A binder for this site on the DUF4365 domain-containing protein from Gammaproteobacteria had to deal with a chemically mixed surface, where aromatic and aliphatic side chains lay among charged groups, hydroxyls and exposed backbone. Covering the greasy parts risked burying polar atoms without a partner. All structures and binding effects here were computed, and experiments might find otherwise.

Target sequence: MPQYKRKRRTRELMIADLSTNHIEYFALKAGFSIEKLEVDYGYDVRLYTYNNDGEFENGTIYFQLKATDNIDQYRLKSGGFSFPIEKKHLETWLKEIEPVILILFDAQEEKAYWVYLQLYFEQQNIFFDAIQTERFSVHLNEVVDVDAIRKWRNYKNSLFSQLYGHIKRHV

Starting minibinder, 85 residues: GVEGMTIDELLDELDEVSERLNEYPPDRAYNVILHMADHNNMDDADEILEEVAEYVEKNPDSEDAKRLYELVKRLIELLEERAAQ

Predicted complex (target, then binder):
């Protein structure tokens, strides 16, 4: 008979779950909801937003969550944190039409930091094709809170307002 | 040696050395140097060099620690030269 192994709950799984819970807490406080994605195409969570009447708004925001027990490895004396991203993952995320937010979660202090990836590269005039290394670092110094959630909604709504009526469904 | 190596080659080796050491502060050295290289921001150069120097002093028999210091020092030199242009 084949021997099976019981599923293990590692520290890495625990802090990943805590990071998801942290984002969900603030999403709920803002009146929004999240979906944990079952199919791993490079995103962990999706945020759904609602207007002041509680009506669903088109479009979502994707999240990539990185949890750590040692955030000091990313800390800069000059402020904030620098997180290295593999170029191959960055290509997928930057080509996404919907906003992609990278979250760095400090599991020890239970505090999260964020960066809007497409906006980050656009504002700094960093072109993906100009990156020559296997990794590229992004800077995070914005704290996740309810105001951050509302900013993410505004990014998504502004994007979808620009797209409305400009997309053709056939080629 | 480190002479003749490009910034990209040095960063690749720094990544490998820091992964082999697999502890703080070597992993921080890679993250900070990569930030300096990607953003042309040398603000953390003195601090990270000092941290790595202290690490080497505490690990005198580690060849990887000695290599880490060589790579970090050379990368800071090259990145400072690039920033001065």
């Amino acid at each position: 008979m084949p021997q099976y192994k019981r599923k293990r709950r590692t520290r890495e799984l625990m802090i990943a779950d805590l990071s998801t819970n942290h984002i969900e807490y603030f999403a709920l406080k803002a009146g929004f909801s999240i979906e944990k994605l079952e199919v791993d195409y490079g995103y962990d969570v999706r945020l759904y937003t609602y207007n002041n009447d509680g009506e669903f708004e088109n479009g979502t925001i994707y999240f990539q969550l990185k949890a750590t027990d040692n955030i000091d490895q990313y800390r800069l004396k000059s402020g904030g944190f620098s997180f290295p991203i593999e170029k191959k993952h960055l290509e997928t995320w930057l080509k996404e039409i919907e906003p992609v937010i990278l979250i760095l979660f400090d599991a020890q202090e239970e505090k999260a930091y964020w960066v809007y990836l497409q906006l980050y590269f656009e504002q700094q005039n960093i072109f993906f094709d100009a990156i020559q290394t296997e990794r590229f670092s992004v800077h995070l110094n914005e704290v996740v809170d309810v105001d951050a959630i509302r900013k993410w909604r505004n990014y998504k709504n502004s994007l979808f307002s620009q797209l409305y009526g400009h997309i053709k469904r056939h080629v | 040696g480190v002479e003749g190596m490009t910034i990209d080659e040095l960063l690749d080796e720094l990544d490998e050395v820091s992964e082999r050491l697999n502890e703080y502060p070597p992993d921080r050295a890679y993250n900070v140097i990569l930030h300096m290289a990607d953003h042309n921001n040398m603000d953390d150069a003195d601090e990270i060099l000092e941290e790595v120097a202290e690490y080497v002093e505490k690990n005198p028999d580690s060849e990887d620690a000695k290599r880490l210091y060589e790579l970090v020092k050379r990368l800071i030199e090259l990145l400072e030269e690039r920033a001065a242009q």

The binder's second helix lay across the target's strands, running from target Q73 toward S137 and Y120. Its first helix faced target T133 and R135, and its third met the loop around target K77. All mutations were in the binder, and each mutant was built on and compared with the current lead, initially this starting design.

The mutant D15S+L34I+D44N+E47R showed a large decrease in predicted affinity. It could not be placed reliably on the target, so its new contacts were unknown. The mutations removed the carboxylates beside target R135 and K77 and put a positive charge near the latter, which may have spoiled the electrostatic match.

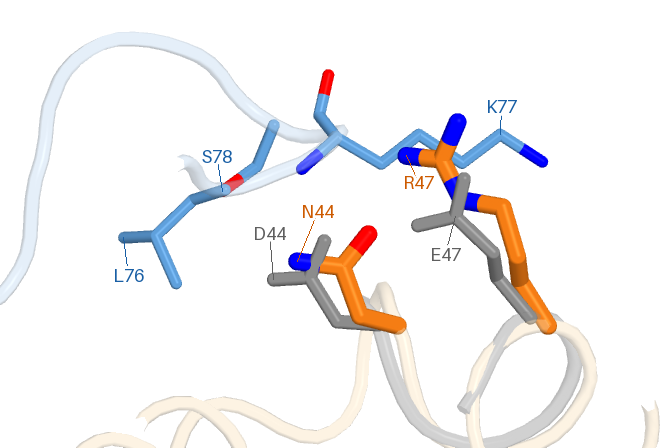
D44N and E47R laid onto the earlier design's pose near target L76, K77 and S78, with old side chains gray, new ones orange and target residues blue. Only one of the repeated predictions is pictured each time, with dashes for its possible hydrogen bonds; a bond that most other predictions lack is treated as absent in the text.

With E19D+H39I, predicted affinity decreased. The shorter D19 lost the salt bridge to target R135. Binder H39 had hydrogen-bonded to target Y120 and the S137 backbone, whereas isoleucine, with no polar side-chain atoms, only grazed them. Either loss could have mattered.

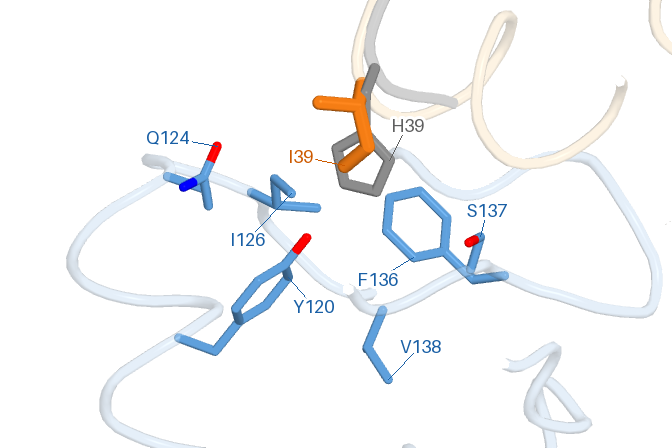
H39I beside target Y120, F136 and S137.

D8E+R28K+D44W lowered predicted affinity sharply. Binder E8 shifted from target T133 to Q132, and K28 lacked the hydrogen bonds arginine had made to the backbone of target D72 and R75. Binder W44 still lay against target L76 and K77 but gave up the aspartate's bonds to K77 and S78. Added bulk seemed a poor exchange for those polar links.

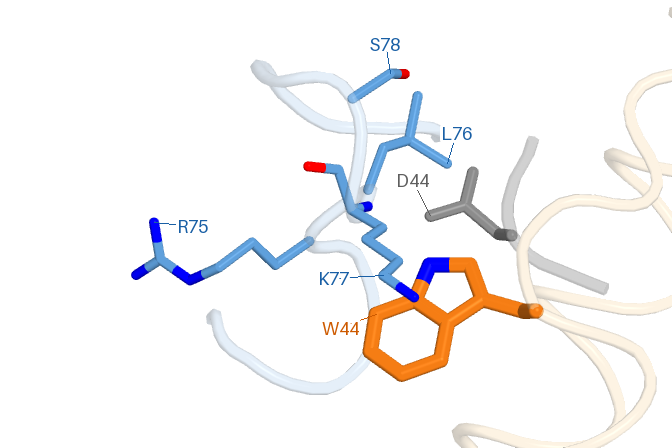
D44W near target L76, K77 and S78.

Predicted affinity increased with D8N+K58E, which became the current lead. Binder N8 rested on target T133 just as the aspartate had, and position 58 had no stable target contact before or after. The contacts did not explain the gain.

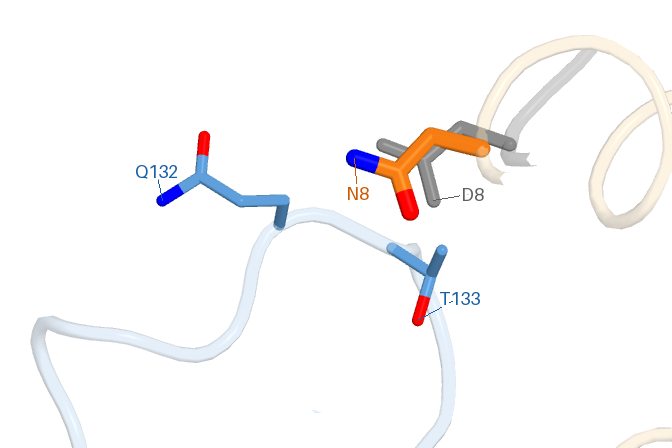
D8N next to target Q132 and T133.

D12N+D27N+D38Q+H39Y raised predicted affinity and was carried forward. Binder N12 and N27 touched the target only lightly, like their predecessors. The longer Q38 reached target I131 while keeping a bond to the S137 backbone, and Y39 preserved the histidine's hydrogen bonds while packing against target I126. Binder N8 also gained a bond to the target Q132 backbone. Reaching nonpolar surface while retaining polar partners plausibly helped, though no single mutation could be credited.

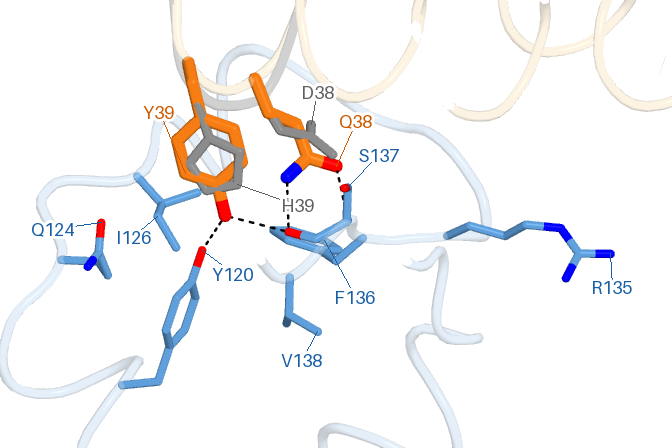
H39Y and D38Q among target Y120, I126, F136 and S137.

A steep decrease in predicted affinity followed A37L+Y39G. Binder L37 packed more closely on target I131 than alanine had, but glycine erased the tyrosine's contacts with target Y120, I126 and S137. Binder N31 also swapped its bond to the target Q73 backbone for bonds to S82. The missing ring seemed the likeliest cause.

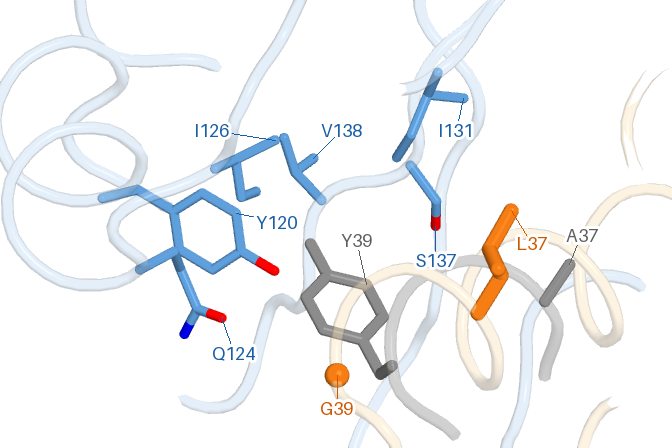
Y39G and A37L near target Y120, I126, I131 and S137.

For R28D+H35F, predicted affinity fell a long way. Binder D28 still touched target Q73, but a carboxylate cannot donate hydrogen bonds to backbone carbonyls as arginine can, and the links to target D72 and R75 vanished. Binder F35 packed on target L76, S82 and H139 without the histidine's bond to S82.

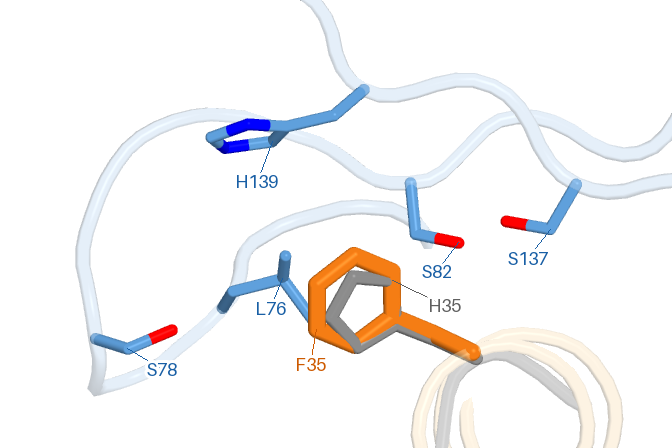
H35F among target L76, S82 and H139.

Y24R+R28K decreased predicted affinity. Binder R24 lay against target N70 and Q73, forming no salt bridge with D72, which the tyrosine had touched. Binder K28 again missed the backbone bonds, suggesting that arginine's reach and multiple donors mattered beyond its charge.

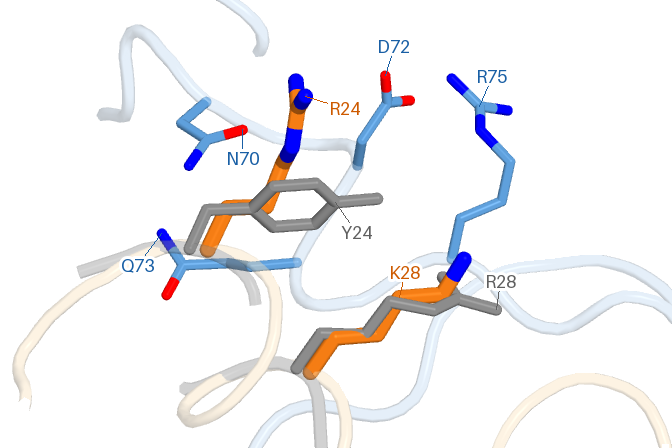
Y24R and R28K beside target N70, D72, Q73 and R75.

Y24V+H35G+R82E gave an increase in predicted affinity and took over as the current lead. The compact V24 fitted against target N70, D72 and Q73. Binder G35 gave up the histidine's packing and hydrogen bond, and E82 lost a faint contact with target I131. Elsewhere, binder N27 bonded to target Q73, the N31 backbone bonded to target S82, and L34 met target F136, although R28 released target D72. Smaller side chains may have let the second helix settle more favorably.

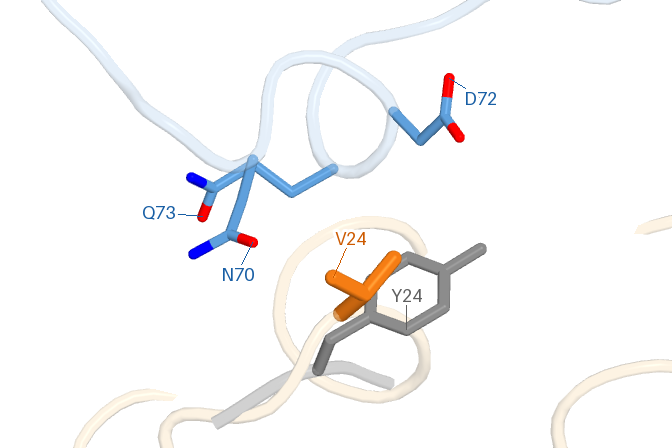
Y24V against target N70, D72 and Q73.

Predicted affinity dropped heavily with L11A+V24I+D44E+E47Y. Binder A11 touched target I131 instead of T133, and I24 lost target N70. Binder E44 added bonds to target S78 and Y47 packed on target K77, but R28 traded target R75 for D72 and Y30 left target R135. Gains at the loop apparently could not offset the disturbance elsewhere.

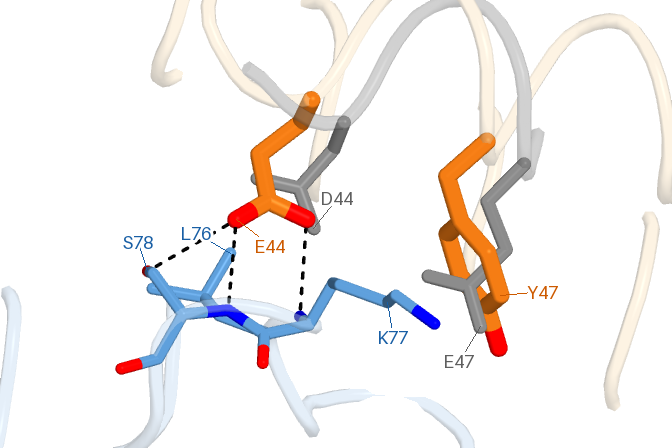
D44E and E47Y along target L76, K77 and S78.

Y30V+N31F+L34V caused a large decrease in predicted affinity, and no dependable binding pose emerged. The original residues formed the middle of the interface, with binder Y30 on target R135, N31 bonded to the target Q73 backbone, and L34 on target R135, F136 and S137. Shortening the flanking side chains while forcing a ring between them probably ruined the fit.

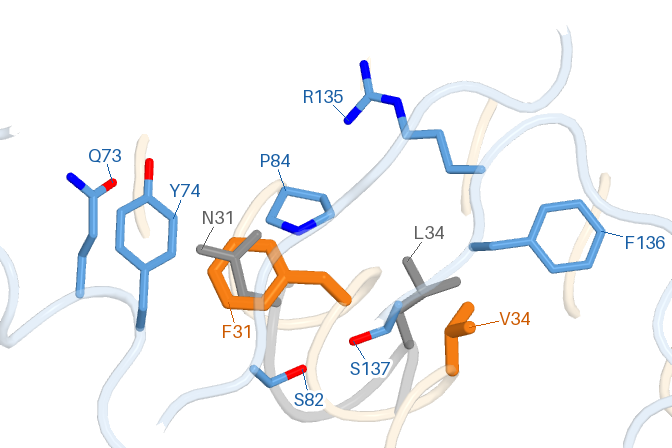
N31F and L34V near target Q73, Y74, P84 and R135.

D15M+N40G+E82R increased predicted affinity, so these mutations were kept. Binder M15 packed on target R135 without the aspartate's salt bridge, and binder E19 took up that pairing. The restored R82 lay against target F127, which G40 also brushed, and binder Q38 formed a backbone-to-backbone hydrogen bond with it. Glycine may have let the loop after the second helix accommodate this approach, but its effect was not isolated.

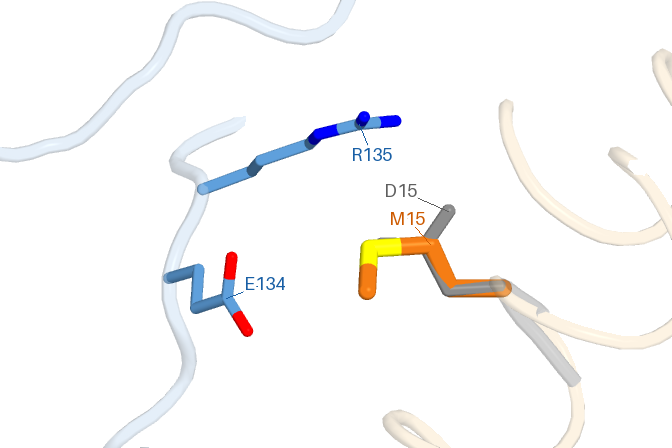
D15M beside target E134 and R135.

With Y30F+A37I+Q38F came a major decrease in predicted affinity. Binder F30 stayed on target R135, while I37 made no lasting contact. Binder F38 packed broadly, from target I131 to S137, but the glutamine's bonds to the target F127 and S137 backbones disappeared. Despite its greasy neighbors, this position appeared to need those polar contacts.

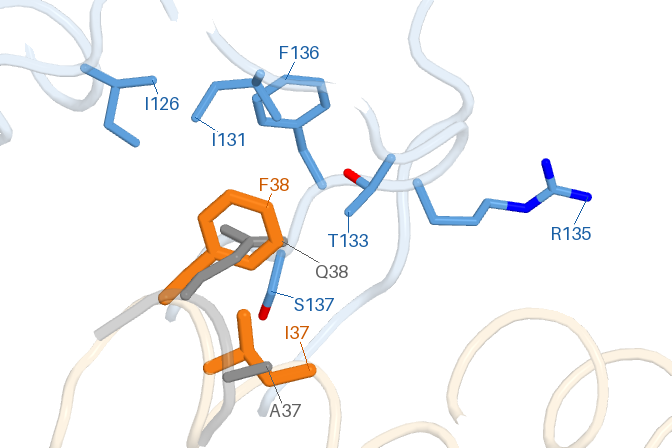
Q38F and A37I near target I126, I131, F136 and S137.

E19L+Y39H+E47F reduced predicted affinity. Leucine abolished the salt bridge to target R135. Binder H39 bonded to target Y120 and Q124 but lacked the tyrosine's contacts with I126 and S137. Binder F47 pressed more closely on target K77 than glutamate had, evidently without compensating.

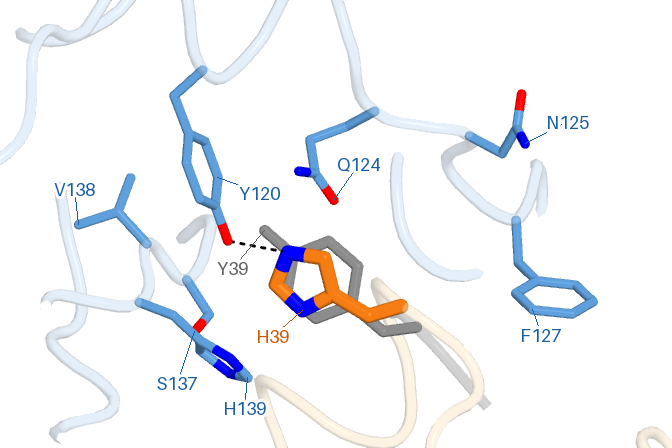
Y39H near target Y120, Q124, S137 and H139.

Predicted affinity decreased greatly for N12Y+N31L. Binder Y12 lost the slight contact with target T133. Binder L31, similar in size to asparagine, packed on target Y74, S82, F83 and P84, but the hydrogen bonds to target Q73 and S82 were gone. Losing the amide from this central position was the more likely problem.

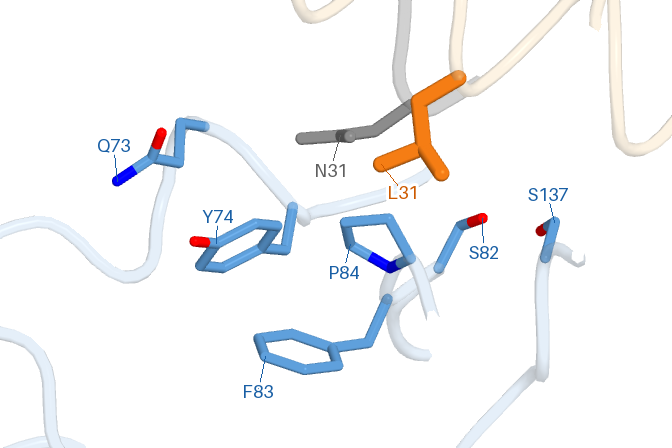
N31L among target Q73, Y74, S82, F83 and P84.

M15N+Y30D+A37M+Q38Y also brought predicted affinity down steeply. Binder N15 remained on target R135 and D30 formed a salt bridge with it, but the E19 bridge was lost, so the pairing had merely moved. Binder M37 reached target I131. Binder Y38 bonded to the target R135 backbone in place of F127 and S137, again suggesting that a ring fitted less well than glutamine.

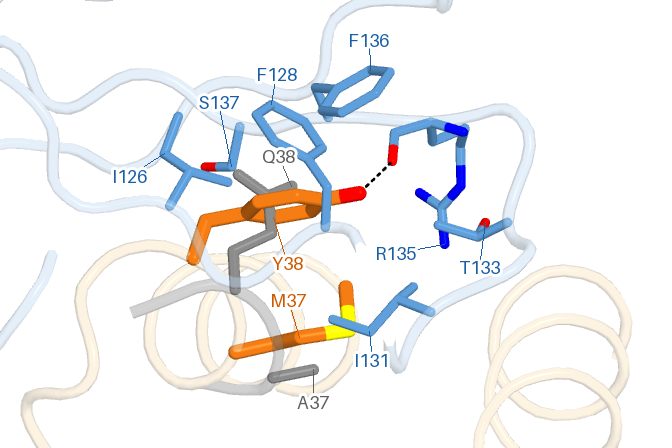
Q38Y and A37M near target I126, I131, R135 and S137.

N8Y+A37V left predicted affinity essentially unchanged, and the current lead stayed. Binder Y8 exchanged a bond to the target Q132 backbone for packing across Q132 and T133, while V37 lost the alanine's glancing contact with target F127. These positions seemed tolerant, unless opposing effects cancelled.

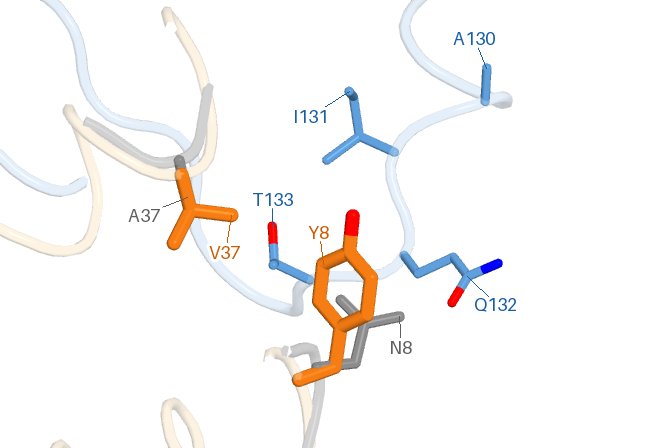
N8Y and A37V near target I131, Q132 and T133.

L11I+N27M+E47A produced a decrease in predicted affinity. Binder I11 kept the contact with target T133, and A47 packed on target K77. Binder M27 still touched target Q73 but lacked the asparagine's hydrogen bond, while R28 switched from the target R75 backbone to D72. Weaker anchoring at that end of the helix offered one explanation.

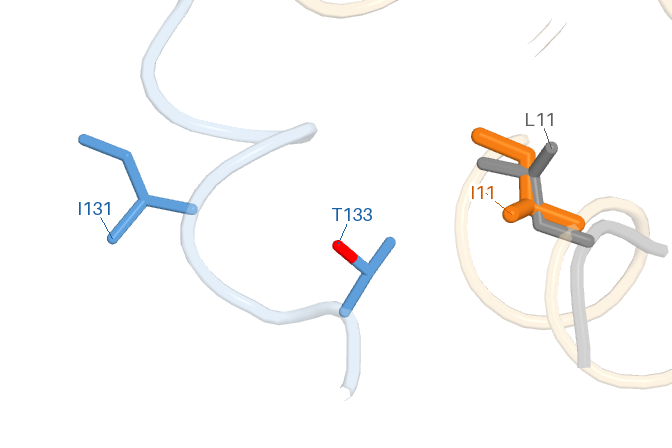
L11I beside target I131 and T133.

The best design overall was the one reached with D15M+N40G+E82R. Relative to the start it carried D8N+D12N+D15M+Y24V+D27N+H35G+D38Q+H39Y+N40G+K58E, with a confidently modelled interface and far higher predicted affinity.

Final sequence: GVEGMTINELLNELMEVSERLNEVPPNRAYNVILGMAQYGNMDDADEILEEVAEYVEENPDSEDAKRLYELVKRLIELLEERAAQ

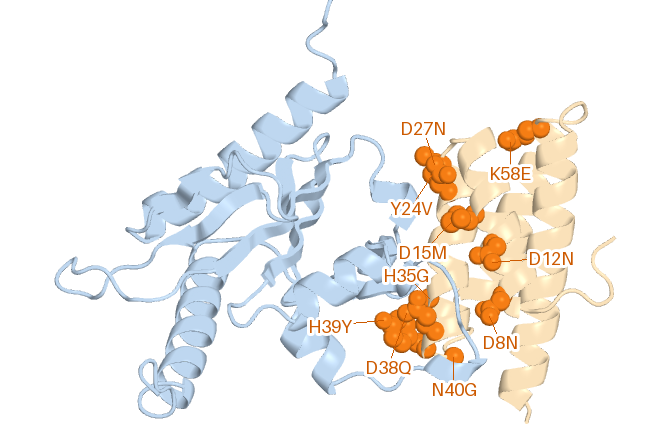
The final complex, with the target pale blue, the binder pale orange and side chains that differ from the start as orange spheres.

Since every mutant combined mutations, the preferences at individual positions remained inferences. The predictions favored a second helix that paired packing with well-placed hydrogen bonds: amides at binder positions 27 and 31 for target Q73, arginine at 28 for the backbone around target R75, glutamine at 38 beside target F127 and S137, and tyrosine at 39 spanning target Y120, I126 and S137. Binder L34 supplied the central nonpolar contact, with compact valine at 24 and glycine at 35. Target R135 was best served by packing from binder M15 and Y30 and a salt bridge from E19, while binder D44 held the target K77 loop and R82 covered target F127.

The predictions argued against lysine or aspartate at binder position 28, hydrophobes at 31, aromatic rings at 38, and loss of the ring at 39. No mutant that replaced binder E19, D44 or E47 improved on its parent. Extra packing generally went unrewarded in these models when it cost a hydrogen bond to the target's backbone.